A phenylalanine on one of the target's helices lies in the middle of this binding site, among a mix of nonpolar, polar and charged side chains. The target is a CobW/HypB/UreG nucleotide-binding domain-containing protein from Pseudomonadota, and the binder is a 91-residue minibinder with three helices.

Target sequence: MKTHVFLVSGRNPVQRATRIEQLLLEQAGAGKITLMASTEIFSVACVEAQAELFQLDAERKARGIHVLRLSPGCLCCSSKLVLTTHLARTLRLNQPNVLLMELESQSHPEQVLKLLNEPQWTDWFADITLVEEVA

Starting binder: MSKEEKIDEEYEKEKEETKEKIKEIRKELKKNKKEAIKKAKKKGFTRKELLQEFFKRSQELLKKAKGNEFLYDVYAETFLKHIKELKKVIN

Folding the sequences together gives this model.
């Protein structure tokens, strides 16, 4: 069985979080879901909003969604090794049907797409959908 | 030997190496909760002020936890547990 990948990009971490919630609702019932999200939203969230984000992640986990929040550098395209390490762990250990991968505002989605289409990954993925914010 | 076996070994090594840091996170969050309660009793805090004090004391620890997925998970779980407990301290 192969994983359906959604890359969620855009400059605004709050808008990316909204789009992620929409995708999680649309993909409910598709099987195992892993969300690889960034910590970028914590840099713009006020104190109360940070507690709400922790609660949201806990509620997602209670619904069976595997949630990872990684440091800003772990999901950027500036280090192939960091991204591939987290990706390989997720695919091997969780074997998700759906993988939502949040790209940070400074990332280059085309470079991430190129990486995911390398031979080492193509046997893992059914498809890769890039979800971008409208400017 | 395979890339998958190497990835598994590195994952388990990282997990083991973070066990002491996990204990520290739990200890420091519990300390921050106790200190926030102590200050709240002395100053007559509202519930909102108590929660804000706990959050403020815990921000530097969050910065340390954000760099490691194992530490972040422990921080988030423990932080929420203490928030629920603190809400019961003051109505």
């Amino acid at each position: 069985m192969k994983t359906h990948v959604f890359l969620v990009s855009g400059r605004n971490p709050v808008q990316r979080a909204t789009r992620i919630e929409q995708l999680l609702l649309e993909q409910a019932g598709a099987g195992k879901i892993t969300l690889m999200a960034s910590t970028e939203i914590f840099s713009v969230a006020c104190v109360e909003a940070q507690a709400e984000l922790f609660q949201l992640d806990a509620e997602r986990k209670a619904r069976g969604i595997h949630v990872l929040r990684l440091s800003p550098g772990c999901l950027c395209c500036s280090s192939k090794l960091v991204l591939t390490t987290h990706l390989a762990r997720t695919l091997r250990l969780n074997q998700p049907n759906v993988l939502l991968m949040e790209l940070e505002s400074q990332s280059h989605p085309e470079q991430v797409l190129k990486l995911l289409n390398e031979p080492q990954w193509t046997d893992w993925f059914a498809d890769i959908t890039l979800v971008e914010e409208v400017a | 030997m395979s890339k998958e076996e190497k990835i598994d070994e590195e994952y388990e090594k990282e997990k083991e190496e973070t066990k002491e840091k996990i204990k520290e996170i739990r200890k420091e969050l519990k300390k921050n909760k106790k200190e926030a309660i102590k200050k709240a009793k002395k100053k007559g805090f509202t519930r909102k002020e108590l929660l804000q004090e706990f959050f403020k004391r815990s921000q530097e620890l969050l910065k340390k936890a954000k760099g490691n997925e194992f530490l972040y998970d422990v921080y988030a779980e423990t932080f929420l547990k203490h928030i629920k407990e603190l809400k019961k301290v003051i109505n």

All structures and effects on binding here are computed rather than measured, so they may be mistaken.

At the start, binder helix 3 surrounds that phenylalanine, target F54. Helix 2 meets target T39, V47 and Q50, while helix 1 forms salt bridges with target R89 and R92. Each mutant is compared with the parent sequence, meaning the best design up to that point.

## L80F

What happens when binder L80, on helix 3, becomes phenylalanine?

Result: The mutant is predicted to bind worse. The leucine rests against target F54 and Q55, but with phenylalanine the binder cannot be placed reliably. A rigid ring may fit poorly here, though there are no trustworthy new contacts to confirm it.

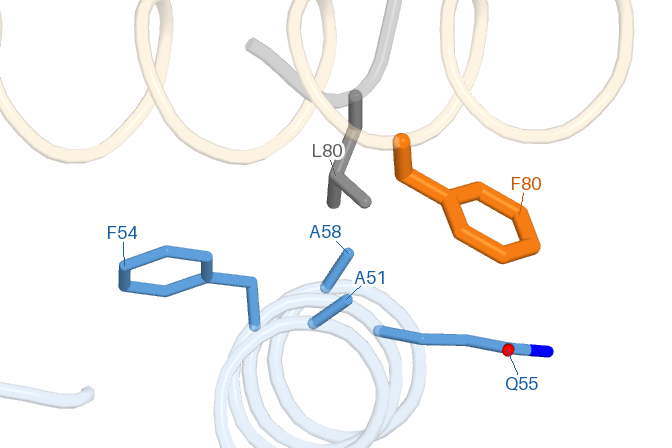
L80F with target A51, F54, Q55 and A58; close-ups show the old side chain in gray, the new one in orange and target residues in blue. In every panel, a dashed line is a polar contact in that particular model; the text follows the consensus of the predictions, so the two can differ.

## A76Y

How does the binder fare with A76Y, one turn earlier on helix 3?

Result: It underperforms in silico. Alanine's methyl group lies against target F54, and the tyrosine mutant has no dependable docked structure. The much larger side chain plausibly keeps the helix from approaching closely.

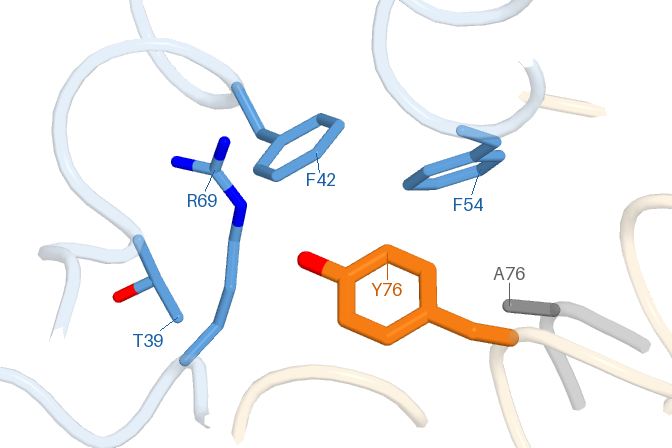
A76Y with target T39, F42, F54 and R69.

## L80W

What does tryptophan, the largest side chain, do in the swap L80W?

Result: This swap is disfavored by the calculation. Where leucine meets target F54 and Q55 in a defined complex, tryptophan leaves the arrangement uncertain. Extra nonpolar surface is apparently no substitute for leucine's shape.

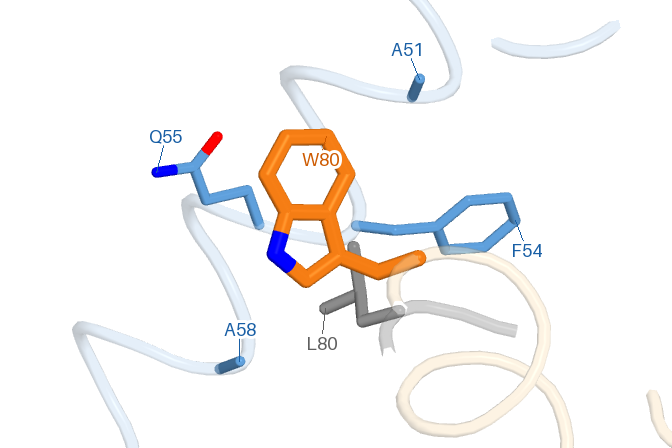
L80W beside target A51, F54, Q55 and A58.

## L80H

And L80H, which brings a smaller, more polar ring?

Result: Predicted binding is worse. No reliable model shows what replaces leucine's contacts with target F54 and Q55. Rings of differing size and polarity all fall short, suggesting that this spot prefers a branched aliphatic side chain.

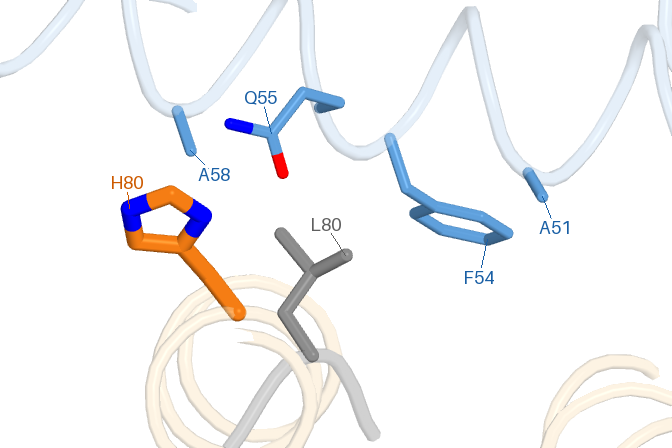
L80H alongside target A51, F54, Q55 and A58.

## I83F

What follows from I83F, farther along binder helix 3?

Result: The mutant outperforms the parent sequence in silico by a wide margin. Isoleucine makes no consistent contact with the target, whereas phenylalanine reaches target V47 and A51, probably shielding their nonpolar side chains from water. Elsewhere, binder E69 gains a salt bridge to target R89 and binder K84 a hydrogen bond to target Q55, while binder L62 leaves target F54. I83F becomes part of the parent sequence.

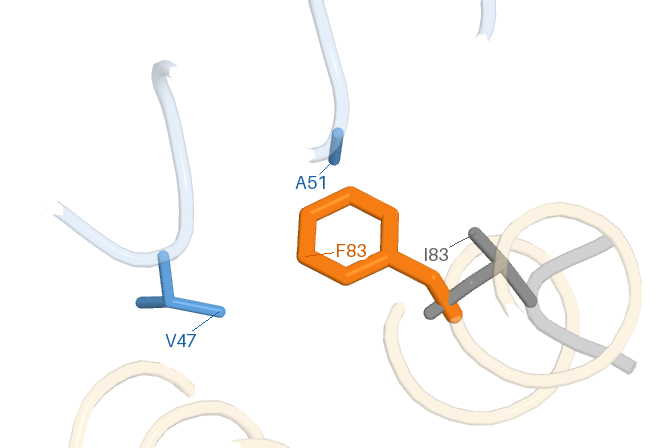
I83F with target V47 and A51.

## Q59R

Does Q59R, which adds a positive charge to binder helix 2, change the prediction?

Result: The calculation disfavors it. Glutamine grazes target Q50, while the longer arginine finds no lasting partner. Binder F83 picks up target E48, but that seems not to compensate.

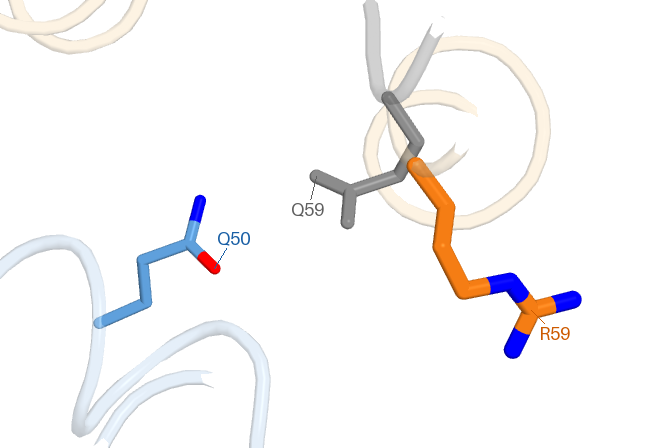
Q59R near target Q50.

## Q59S

What about a short polar side chain at the same position, Q59S?

Result: This mutant is also predicted to bind worse. The light contact with target Q50 disappears. Since both a longer and a shorter residue lose it, glutamine's reach and amide group may be what suit that neighbor.

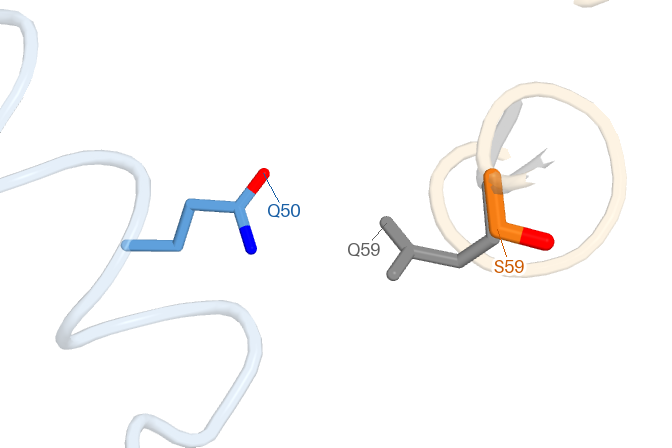
Q59S near target Q50.

## Y75H

How does Y75H, an exchange of rings on binder helix 3, compare?

Result: It underperforms in silico. Tyrosine presses against target F54, which the smaller, more polar histidine only brushes. Binder Y72 trades its contact with target F42 for a hydrogen bond to D57, and binder F83 adds target E48. Binder K66 loses target T39, and binder E69 its salt bridge to target R89. Thinner cover around the target's phenylalanines is a likely cause.

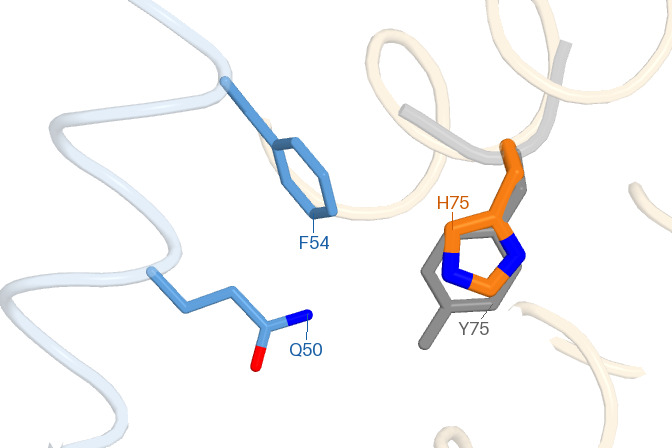
Y75H with target Q50 and F54.

## L80M

What is the effect of L80M, with its flexible, unbranched side chain?

Result: Predicted binding is far worse. In the current parent sequence, leucine spans target A51, F54 and Q55; methionine keeps only F54. Binder F83 also loses target V47, and the polar links from binder E69 to target R89 and binder K84 to target Q55 vanish. Together with the ring swaps, this suggests that leucine's particular shape seats helix 3.

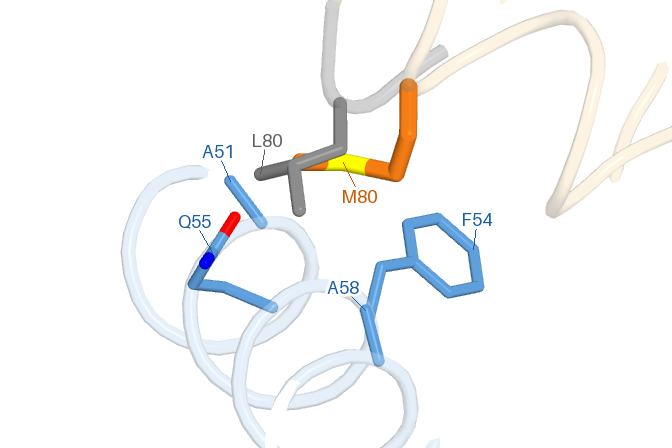
L80M with target A51, F54, Q55 and A58.

## K66L

What happens when K66L replaces a charged residue on binder helix 2 with a nonpolar one?

Result: The swap is favored by the calculation. Lysine contacts target T39; leucine keeps that contact, adds F42 and forms a backbone-to-backbone hydrogen bond with target S71. Binder Y72 gains a hydrogen bond to target D57, although the salt bridge from binder E69 to target R89 goes. Leucine probably suits the aromatic F42 and lets the backbones settle together. The parent sequence now carries I83F+K66L.

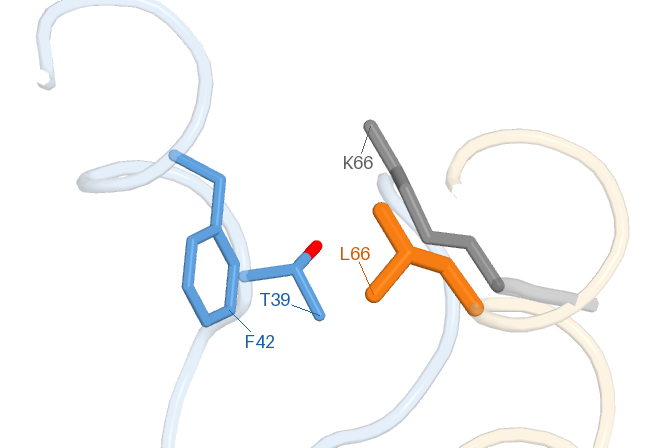
K66L with target T39 and F42.

## K48Q

Does removing another helix 2 charge, through K48Q, matter?

Result: The mutant is about level with the parent sequence in silico, and the swap is not kept. Neither side chain engages the target steadily. Binder I7 loses its contact with target A88 at no evident cost.

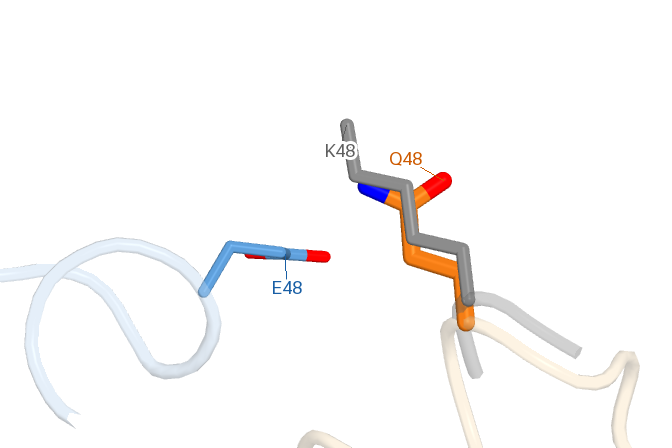
K48Q with target E48.

## K48V

How does a small branched residue fare there, in K48V?

Result: Predicted binding is essentially unchanged, so lysine stays. Valine also makes no lasting contact, and binder Y11 slips away from target R89. Position 48 seems tolerant because it lies outside the contact surface.

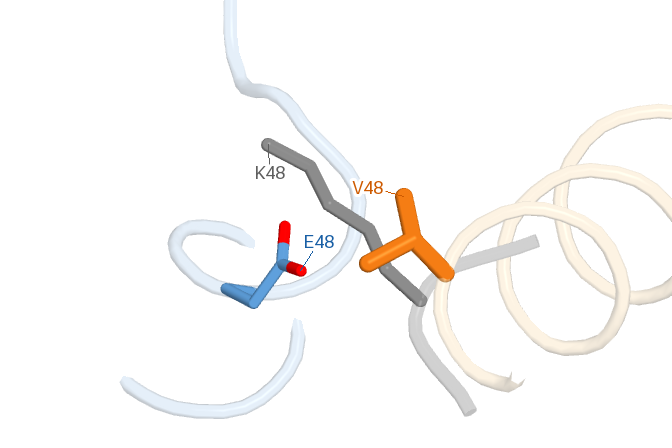
K48V with target E48.

## A36L

What comes of enlarging a residue on binder helix 1 with A36L?

Result: The mutant is predicted to bind worse. Neither residue has a stable target contact. Elsewhere, binder L62 regains target F54, binder G67 forms a backbone hydrogen bond with target R69, and binder F55 loses target C46. These mixed changes do not clearly explain the outcome.

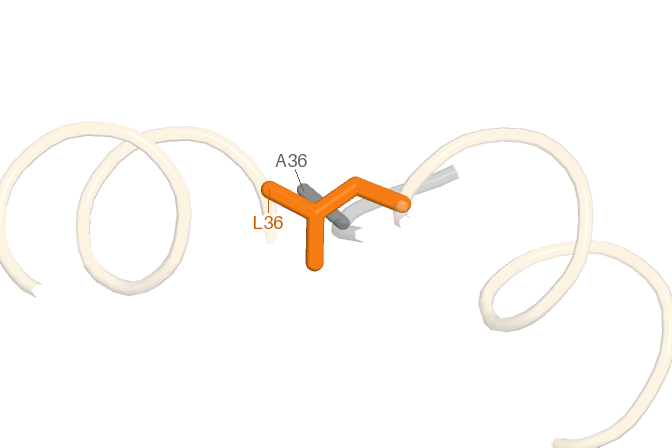
A36L, with no target residue close enough to draw.

## F55Y

What does the added hydroxyl of F55Y do on binder helix 2?

Result: The calculation has no real preference, and phenylalanine is retained. Both rings lie against target V47 and Q50. Tyrosine gains a hydrogen bond to the backbone of target A45 but gives up contact with C46, and the two changes may cancel.

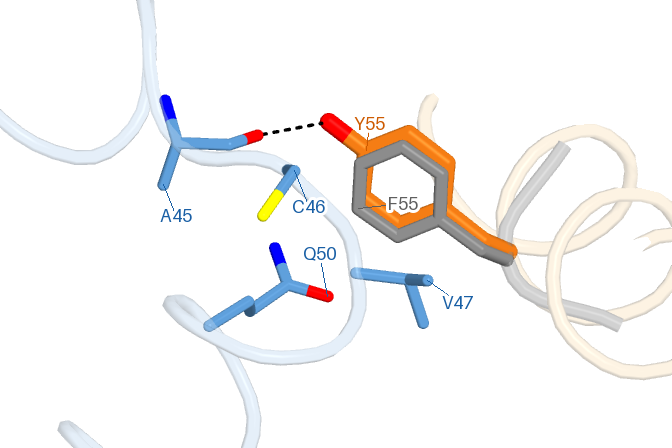
F55Y with target A45, C46, V47 and Q50.

## K6T

How does the design respond to K6T, near the start of binder helix 1?

Result: It performs much like the parent sequence in silico, and the swap is not carried forward. Neither lysine nor threonine holds on to the target. A new contact between binder L62 and target F42 brings no apparent benefit.

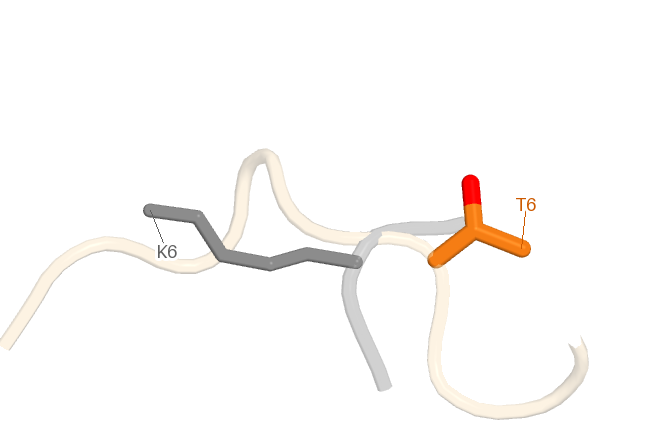
K6T, with no target residue near enough to show.

## A76E

What if A76E places a negative charge on binder helix 3?

Result: The mutant is strongly disfavored by the calculation. Glutamate keeps alanine's contact with target F54, adds D57 and A58, and forms a salt bridge with target K61. However, its carboxylate sits close to the negative charge of D57. Binder L62 gains target F54, but binder I7, F55 and L80 lose target R89, C46 and A51, respectively. As with tyrosine, bulk probably disturbs the fit, here compounded by repulsion.

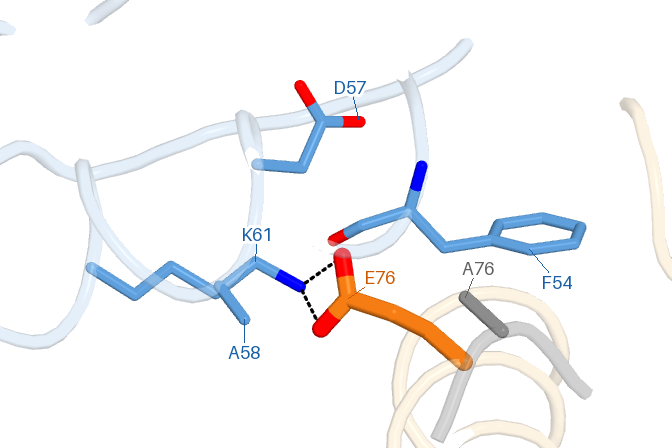
A76E with target F54, D57, A58 and K61.

## What does this target want from a binder?

The best design is I83F+K66L, which has a confidently modelled interface and is predicted to bind far better than the start.

Final binder: MSKEEKIDEEYEKEKEETKEKIKEIRKELKKNKKEAIKKAKKKGFTRKELLQEFFKRSQELLKKALGNEFLYDVYAETFLKHFKELKKVIN

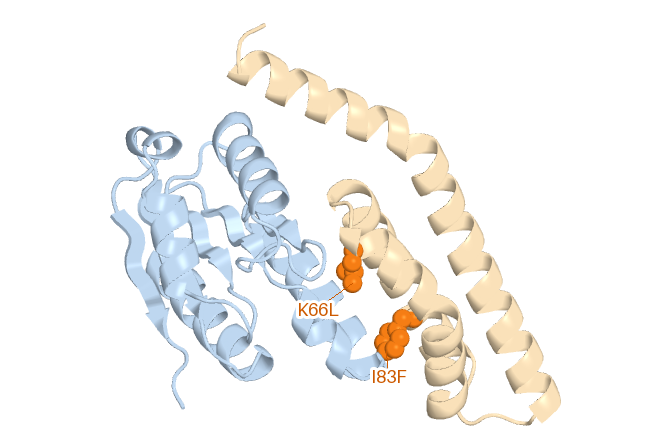
The whole final complex, with the target in pale blue, the binder in pale orange and the side chains changed by I83F+K66L as orange spheres.

The predictions favor a closely fitted, largely nonpolar face around target F54, formed by binder Y72, Y75, A76, F79 and L80. Among the residues tried, they prefer tyrosine at 75, a small alanine at 76 and a branched leucine at 80. The gains come on either side of this core, from an aromatic ring at binder position 83 covering target V47 and A51, and a leucine at 66 meeting target T39 and F42. Binder position 55 accepts phenylalanine or tyrosine.

Polar contacts frame this face. Glutamine is preferred at binder position 59, and hydrogen-bonds to target Q50 in the final model. Binder D8, E14 and D73 pair with target R92, R89 and K61, respectively, though no swap tests them directly.

The predictions argue against rings or methionine at binder position 80, and against larger residues at 76, especially an acidic one beside target D57. Away from the interface, the swaps at binder positions 6 and 48 make little difference, while leucine at 36 is disfavored despite lacking any steady contact with the target.